# An antibody Fv against deacetoxycephalosporin C synthase

The target was the Fe2OG dioxygenase domain of deacetoxycephalosporin C synthase from Amycolatopsis lactamdurans.

Target sequence: DCEPLLRLRYFPEVPEDRVAEEQPLRMAPHYDLSIVTLIHQTPCANGFVSLQVEVDGSYVDIPAQPGAVLVFCGAVATLVADGAIKAPKHHVAAPGADKRVGSSRTSSVFFLRP

Starting Fv, numbered sequentially along the heavy (H:) and light (L:) chains: VH: EVQLVESGGGLVQPGGSLRLSCAASGFTLRYYKMHWVRQAPGKGLEWVGWIDVNDGDTDYADSVKGRFTISADTSKNTAYLQMNSLRAEDTAVYYCAREYFGLDYWGQGTLVTVSS VL: DIQMTQSPSSLSASVGDRVTITCRASQDNPFDFAWYQQKPGKAPKLLIYSDDKLQSGVPSRFSGSGSGTDFTLTISSLQPEDFATYYCQQDYLYRYTFGQGTKVEIK

Predicted structure:
């Protein structure tokens, strides 16, 4: 029925040579192919927020909160709900030069899959 | 300035193999899905497949599954399309494209001709 | 996989005309829809993403609309540089399908 997947991800401090990229990303926009996705993330030491979710064509920060687990709906939930529940697009952004130092972060991502 | 440059196209006999390259500049390939899309002469666009370069996941159109393999070399910032068991109907211009919102950057394509 | 039926297959119109191209998906698509322009001998160019969002650098005379099974690209006032073939494209669980294309010819 369900096939859970846990991924542990480390995002190191952004190297200086990536700061000049036109669209600096650590992970490109996507929706998840899960039923639901649970995310626990550590904050960047410098306060930069990498995880963002798309709302009406714009990205909104999802900052790390101590003790909080973020819940995303996946594409399977969208299909079961006949489109009434959207799988939000999200990405992991990379900071510019002023926030490069101290930008490392980690996340633990649990995918509940069918 | 994002750029994608395909290479490796040419004339090949049916049953043969060919490897296409897609060299990327202006962005880091690792963080994107990269697509191959082909267009037979005088025909429309046909999605071939993609690779999520970060985790290595791939998916393919049914017409090429089992014959084509998409891969990437992050140290060269380059994606590849390995085409095996080529058929005449595989004759097309092959484009690589980056996925952001939609396929926002495309190469200019490389022609593959499968003919005796 | 979802099939895309694009109509018309070709059309002729005058500069200044309003042009409408439609795509119909074989089943309801709650995910993303996009439109591309391709001029002869060139790679496709993204016009519209996420159903109705205009790609950067694309003139505002282009607009997208629709949902579910029926999607429309509109050119509000056709210009000579809009002579091209237009393709719709849908994303259903990361499986991608293009419509057959609509060729727009300027009278």
């Amino acid at each position: 029925d369900c096939e859970p997947l846990l991924r542990l991800r480390y995002f190191p401090e952004v190297p200086e040579d990536r700061v000049a990229e036109e669209q600096p990303l650590r992970m490109a926009p996507h929706y998840d192919l899960s039923i639901v996705t649970l995310i626990h993330q550590t904050p960047c030491a410098n306060g930069f927020v990498s995880l963002q979710v798309e709302v009406d064509g714009s990205y909104v920060d999802i900052p790390a909160q101590p003790g909080a687990v973020l819940v995303f709906c996946g594409a399977v939930a969208t299909l079961v709900a006949d489109g009434a529940i959207k799988a939000p697009k999200h990405h992991v952004a990379a900071p510019g030069a002023d926030k490069r130092v101290g930008s490392s972060r980690t996340s633990s991502v649990f995918f509940l899959r069918p | 300035e994002v750029q994608l440059v395909e290479s490796g196209g040419g004339l090949v006999q049916p049953g043969g193999s060919l490897r296409l390259s897609c060299a990327a500049s202006g962005f880091t390939l690792r963080y994107y899905k990269m697509h191959w899309v082909r267009q037979a002469p005088g025909k429309g666009l046909e999605w071939v497949g993609w690779i999520d370069v970060n985790d290595g996941d791939t998916d393919y159109a049914d017409s090429v599954k089992g014959r084509f393999t998409i891969s990437a070399d992050t140290s060269k910032n380059t994606a590849y399309l390995q085409m095996n068991s080529l058929r005449a109907e595989d004759t097309a211009v092959y484009y690589c494209a980056r996925e952001y919102f939609g396929l926002d950057y495309w190469g200019q394509g490389t022609l593959v001709t499968v003919s005796s | 996989d979802i099939q895309m039926t694009q109509s018309p297959s070709s059309l002729s119109a005058s500069v200044g005309d309003r042009v409408t191209i439609t795509c119909r998906a074989s089943q309801d698509n709650p995910f993303d829809f996009a439109w591309y322009q391709q001029k002869p001998g060139k790679a496709p160019k993204l016009l519209i993403y996420s159903d109705d969002k205009l790609q950067s650098g694309v003139p505002s005379r282009f607009s997208g609309s629709g949902s579910g099974t029926d999607f429309t690209l509109t050119i509000s006032s056709l210009q000579p540089e809009d002579f091209a073939t237009y393709y719709c494209q849908q994303d259903y669980l990361y499986r991608y399908t293009f419509g057959q294309g609509t060729k727009v010819e300027i009278k």

All structures and binding changes described here were computed, and none was measured in the lab.

## CDR-H1, CDR-H3 and the light-chain loops

The first mutant was H:F101L/L:F31H/L:Y92H. In the starting design, H:F101 lay against target P29, Y59 and K89, L:F31 against target Y31, A75, T78 and L79, and L:Y92 against L79 (unprefixed residues are always the target's). The mutations were predicted to weaken binding. No reliable pose emerged, so no new contacts could be read. Polar histidines may have suited the greasy patch around L79 poorly, though H:F101L could also have been responsible.

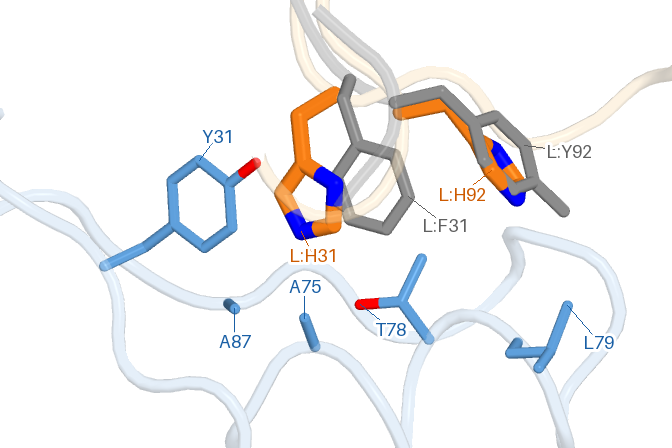
L:F31H and L:Y92H near target Y31, A75, T78 and L79, with old side chains gray, new ones orange and target residues blue. Here and below, any dashes link polar atoms that lie close in one sampled model; the description keeps to bonds found in a majority of the models.

H:Y32R changed a CDR-H1 tyrosine that hydrogen-bonded to the Q23 backbone and rested on L25 and A28. This mutant's predicted affinity rose far above that of the starting design, and it became the parent sequence, the base for further mutations. Arginine kept the Q23 and L25 contacts, while E22 gained packing from H:V2, a backbone hydrogen bond from H:G26 and a salt bridge from H:R98. The H:Y31 backbone bond to A28 and the H:D55 salt bridge to R7 were lost. A flexible, positive side chain probably helped this acidic target loop settle against the heavy chain.

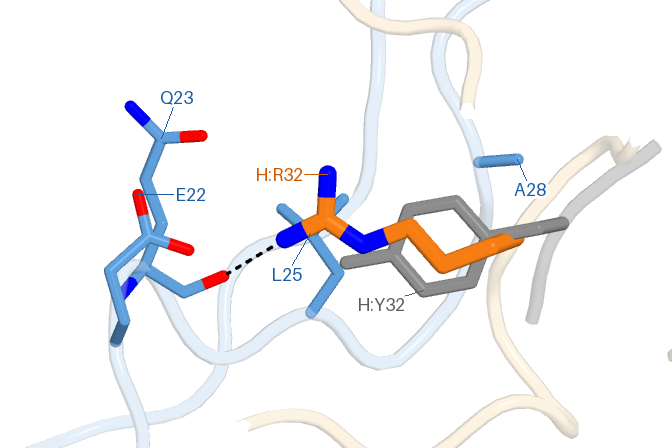
H:Y32R beside target E22, Q23, L25 and A28.

H:Y31F/L:D91V altered a tyrosine that leaned on R18, L25 and R26, and a CDR-L3 aspartate that touched and hydrogen-bonded to target Y31. Predicted binding after this pair was greatly reduced, and the mutant could not be placed with confidence. Each mutation removed a polar group. Valine could not have made the aspartate's hydrogen bond, but the two effects were not separated.

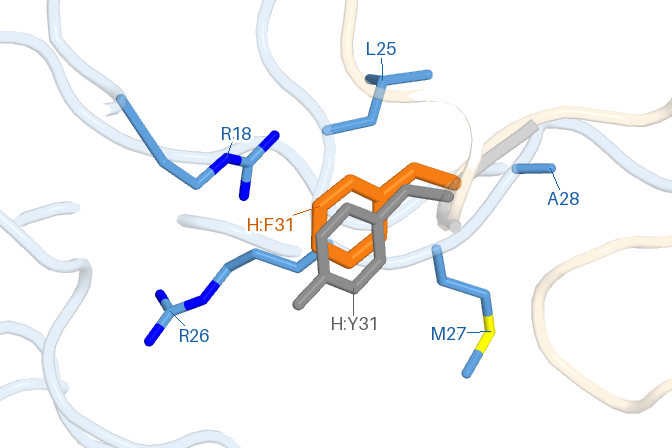
H:Y31F laid onto the parent pose, near target R18, L25 and R26.

In L:F31I/L:S50G, the phenylalanine had sat among target Y31, A75, T78 and L79, and the serine had only grazed K89. The expectation from modelling was much weaker binding, with no dependable pose. A branched isoleucine may have covered the helical patch less well than a flat ring, and glycine may have loosened CDR-L2.

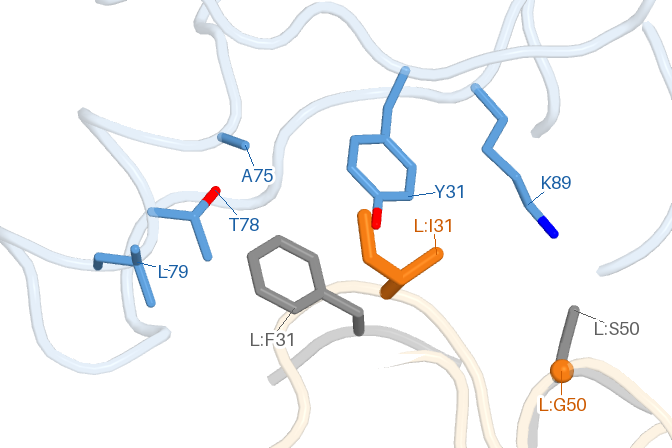
L:F31I and L:S50G laid onto the parent pose, near target Y31, A75, T78, L79 and K89.

## Around target Y31 and Y59

L:D91Y replaced only the aspartate that hydrogen-bonded to target Y31. In the model, it rendered the Fv far less sticky toward the target, and the pose was uncertain. With no other mutation present, the loss belonged to this position. A bulky, neutral ring seemed a poor substitute for a compact carboxylate next to the target's tyrosine.

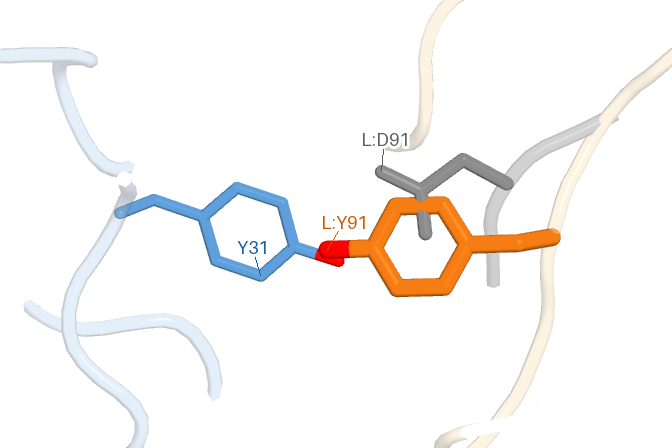
L:D91Y laid onto the parent pose, beside target Y31.

H:K33W/L:D91E changed the same aspartate, along with a CDR-H1 lysine that just brushed A28. The pair was predicted to strengthen binding and was carried into the parent sequence. Glutamate preserved the hydrogen bond and packing with target Y31, while tryptophan only skimmed A28 and P29. Elsewhere, L:K53 formed a salt bridge with D56, the H:T28 backbone bonded to E21, and L:Y92 left L79. The site evidently tolerated a longer acid, but neither mutation could be credited alone.

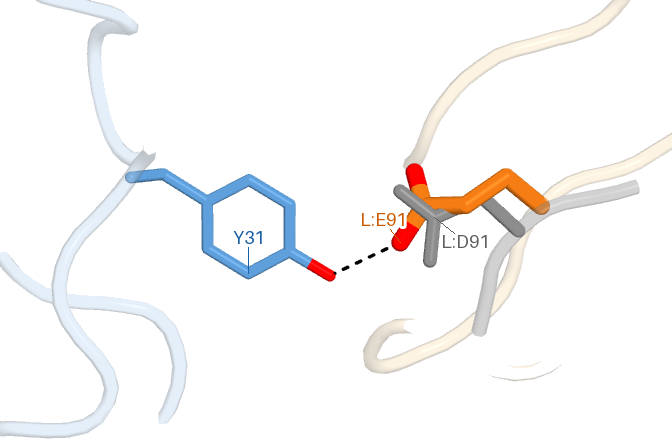
L:D91E beside target Y31.

H:R98Q/H:Y100W/L:E91L altered the arginine paired with E22, the tyrosine lying across Q23, P29, Y59 and H91, and the glutamate bonded to target Y31. Computed affinity sank far below that of the parent sequence, and no trustworthy pose was found. Losing the charged partners of E22 and Y31 could explain this, as could crowding by the larger tryptophan.

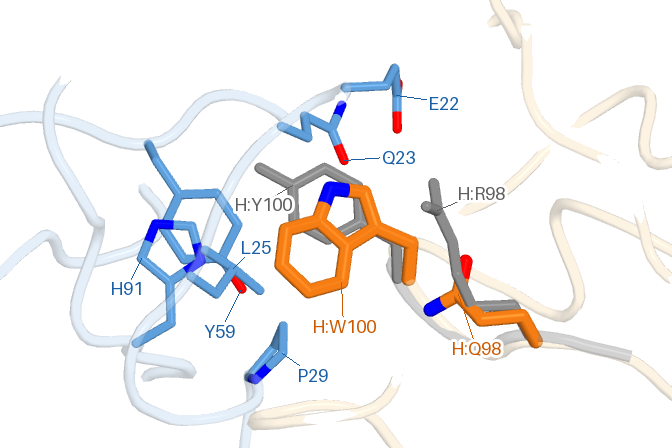
H:Y100W and H:R98Q laid onto the parent pose, near target E22, Q23, P29, Y59 and H91.

The next mutant was H:F101R/L:D52N/L:K53N. In the parent sequence, H:F101 lay on E54, G57 and Y59, L:D52 had no lasting contact, and L:K53 touched D56 and G57, forming a salt bridge with D56. Modelled binding improved, and all three mutations were kept. H:R101 hydrogen-bonded to the G57 backbone and still rested on Y59. L:N53 retained only G57, and L:N52 stayed clear of the target. L:S50 gained a hydrogen bond to E54, L:P30 reached G83, and L:Y92 returned to L79. Arginine plausibly suited this acidic stretch by combining packing with hydrogen bonding, although its share was not isolated.

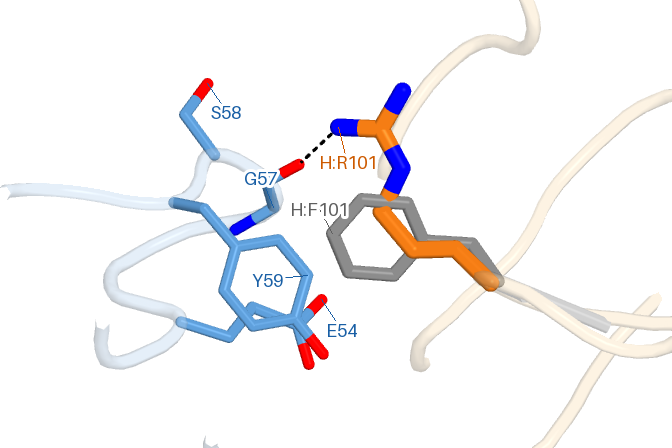
H:F101R among target E54, G57, S58 and Y59.

## CDR-H2 and the CDR-H3 tyrosine

H:V53I enlarged a CDR-H2 residue that made no consistent contact with the target. Binding was expected to stay about the same, and the parent sequence was retained. Isoleucine made no such contact either, so the extra carbon presumably had nothing on the target to press against.

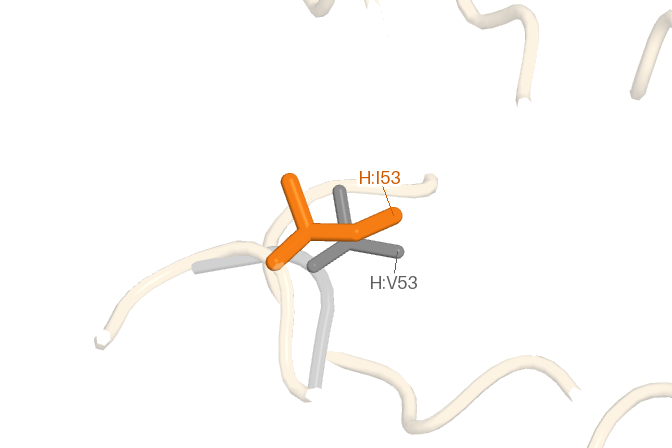
H:V53I, with no target residue close enough to be drawn.

H:Y100E/L:F31L/L:N53K changed the tyrosine on Q23, P29, Y59 and H91, the phenylalanine between target Y31 and the helix, and the asparagine on G57. The model made this Fv much less sticky and gave it no convincing pose. L:N53K only restored a lysine present in earlier parents. The likelier causes were the loss of the aromatic rings and a carboxylate placed against P29 and Y59.

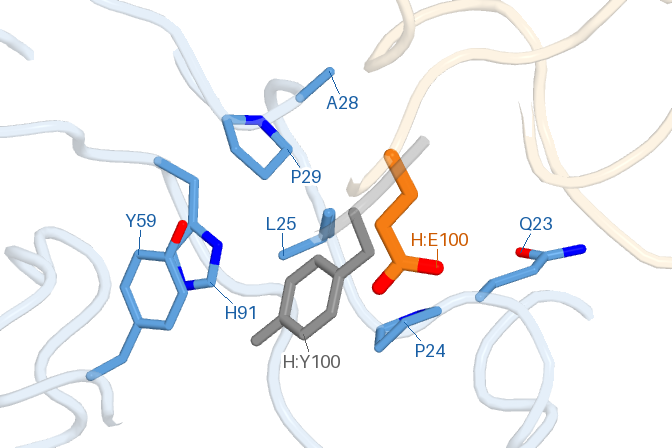
H:Y100E near target Q23, P29, Y59 and H91.

## CDR-H1 and the contacts near target G57

In H:Y31V/L:Y49H/L:Y92H, three tyrosines were replaced. H:Y31 had lain on R18, L25 and R26, framework residue L:Y49 had touched G57 and hydrogen-bonded to its backbone, and L:Y92 had covered L79. The mutations were predicted to weaken binding greatly. Valine kept L25 and R26 and made a backbone bond to A28, but lost R18. L:H49 only grazed G57, and L:H92 only grazed target Y31 and L79. The shorter side chains apparently lacked the tyrosines' reach.

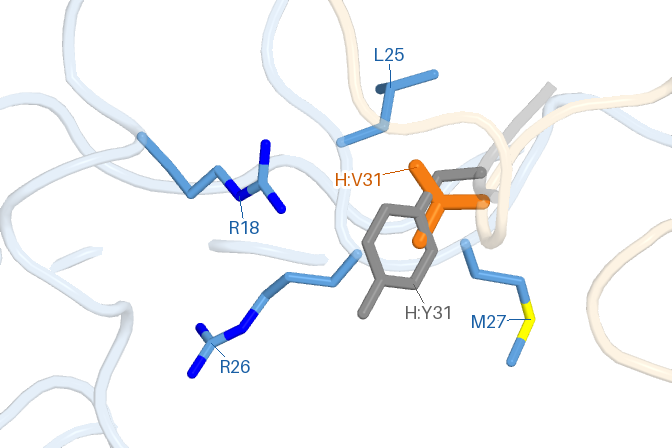
H:Y31V near target R18, L25 and R26.

H:R32L/H:W33Y/L:S50H changed the arginine on Q23 and L25, the tryptophan skimming A28 and P29, and the serine bonded to E54. Predicted affinity fell well below the parent's. H:Y33 settled on A28, and L:H50 both touched and hydrogen-bonded to E54. H:L32 kept L25 but lost the Q23 backbone bond, and the H:R98 salt bridge to E22 and the L:P30 contact with G83 disappeared. That salt bridge had arrived with H:Y32R, which suggested that the arginine helped hold the target loop in place.

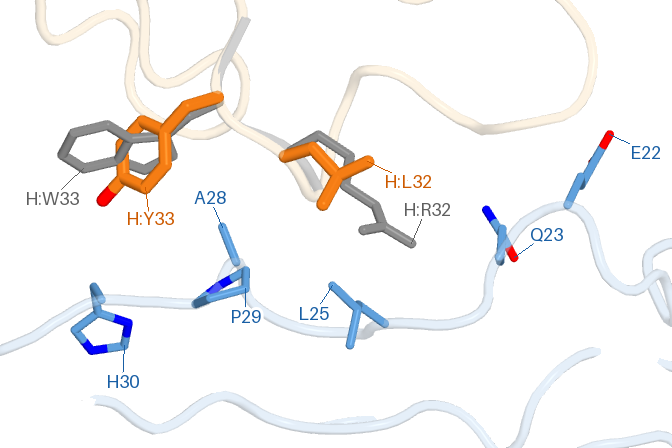
H:R32L and H:W33Y near target E22, Q23, L25, A28 and P29.

H:R101N/L:E91M replaced the arginine on G57 and Y59 and the glutamate on target Y31. Computed binding was sharply reduced. Asparagine made only glancing contact with G57, Y59 and K89, and methionine touched Y31 without a hydrogen bond. L:P30 lost G83 and K86, and L:S50 lost E54. New interactions of L:D32 with Y31 and H:D55 with R9 did not compensate. Asparagine was probably too short, and methionine a poor hydrogen-bond acceptor.

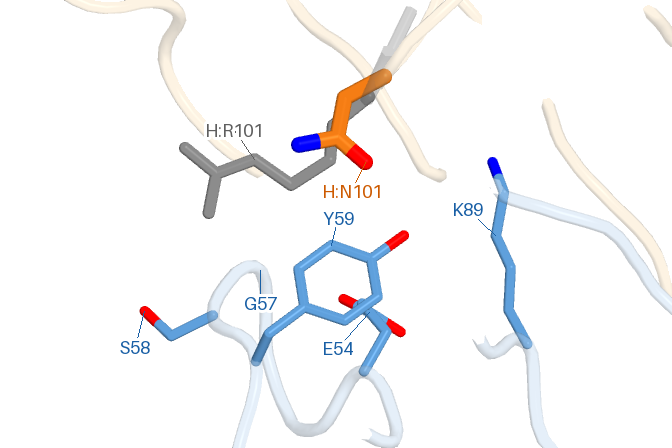
H:R101N near target E54, G57, Y59 and K89.

## The residues facing target L25 and L79

H:W33A/H:R98K/L:F31Y altered the tryptophan near A28 and P29, the arginine paired with E22, and the phenylalanine on target Y31, A75, T78 and L79. Modelling pointed to much weaker binding. Alanine brushed A28, and lysine only brushed Q23, leaving E22 to hydrogen-bond with H:Y105. L:Y31 kept target Y31 but traded the helix for K86 and a bond to the A87 backbone. L:P30 lost T78 and K86, and L:Y49 lost its bond to G57. The added hydroxyl may have drawn the ring off the helix, and lysine's charge did not preserve the salt bridge.

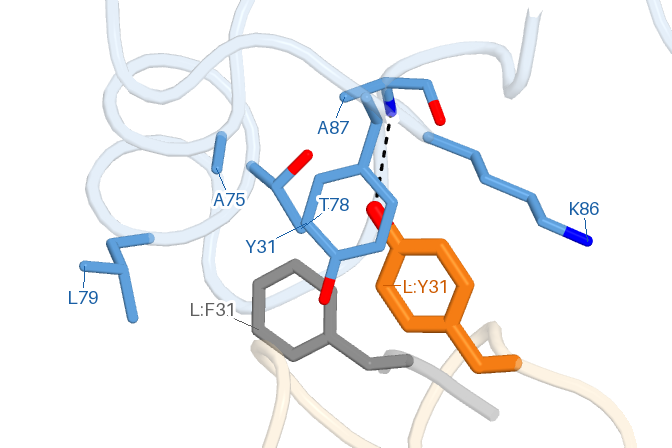
L:F31Y near target Y31, A75, T78, L79, K86 and A87.

H:Y31L changed only the tyrosine spanning R18, L25 and R26. It made the modelled Fv far less sticky. Leucine retained just R26, while the H:G26 backbone bond to E22 and the L:Y92 contact with L79 were lost. The site seemed to need tyrosine's length and flat face, and perhaps its hydroxyl, since the mutant containing phenylalanine had also fared badly.

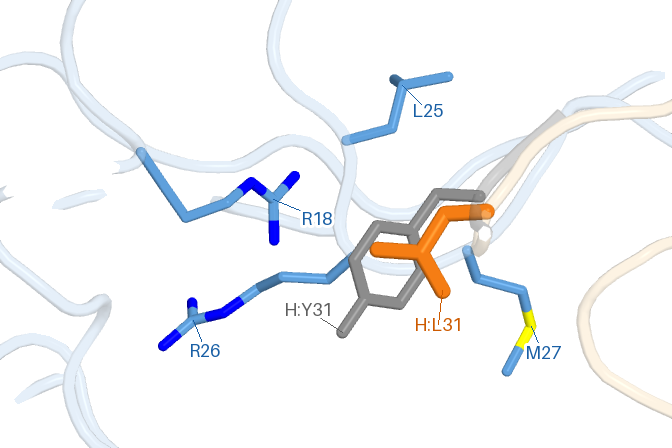
H:Y31L near target R18, L25 and R26.

H:W33L/L:F31L/L:L93W changed the tryptophan near A28 and P29, the phenylalanine on the helix, and a leucine that touched L79 and bonded to target Y31 through its backbone. A large loss of binding was predicted, without a reliable pose. Tryptophan may have crowded L79, though every mutant lacking L:F31 had scored below its parent, always with other mutations present.

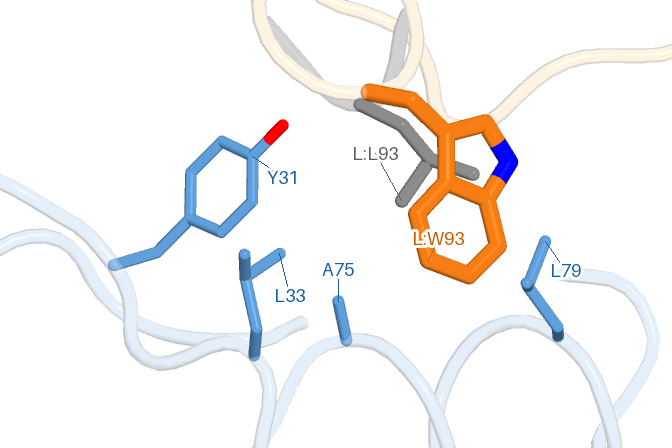
L:L93W laid onto the parent pose, near target Y31, L33, A75 and L79.

H:L29V shortened a CDR-H1 residue with no persistent target contact. Predicted affinity stayed roughly level with the parent sequence, which was kept. Valine also remained out of contact, and a salt bridge between H:D55 and R9 appeared without evident benefit.

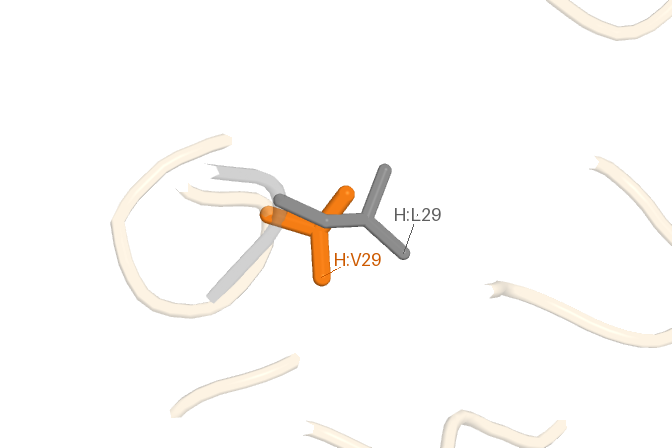
H:L29V, with no target residue near enough to be drawn.

## The whole interface

The best design carried H:Y32R/H:K33W/H:F101R/L:D52N/L:K53N/L:D91E. Its interface was modelled with confidence, and its predicted binding was far better than that of the starting Fv.

Final sequence: VH: EVQLVESGGGLVQPGGSLRLSCAASGFTLRYRWMHWVRQAPGKGLEWVGWIDVNDGDTDYADSVKGRFTISADTSKNTAYLQMNSLRAEDTAVYYCAREYRGLDYWGQGTLVTVSS VL: DIQMTQSPSSLSASVGDRVTITCRASQDNPFDFAWYQQKPGKAPKLLIYSDNNLQSGVPSRFSGSGSGTDFTLTISSLQPEDFATYYCQQEYLYRYTFGQGTKVEIK

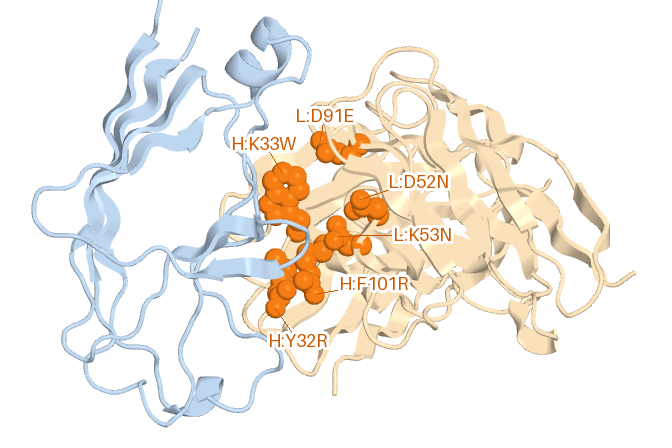
The final complex, with the target pale blue, the Fv pale orange and side chains that differ from the start as orange spheres.

Along target residues R18 to R26, the predictions favored tyrosine at H:31, arginine at H:32 to hold the Q23 backbone, and arginine at H:98 to pair with E22. Around Y59, they favored the ring of H:Y100, a long hydrogen-bond donor at H:101, and L:Y49 and L:S50 bonding to G57 and E54. At target Y31 and the nearby helix, they favored an acid at L:91 and phenylalanine at L:31, supported by L:Y92, L:L93 and L:Y94.

Single mutations gave the clearest evidence, favoring H:Y32R and disfavoring H:Y31L and L:D91Y. The other preferences rested on combined mutations or modelled contacts. Overall, the predictions argued against shrinking the aromatics at H:31, H:100 and L:31, removing the acid at L:91, or giving up the arginines in the final CDR-H1 and CDR-H3 contacts. Conservative changes at H:29 and H:53, which lay off the interface, offered no predicted gain.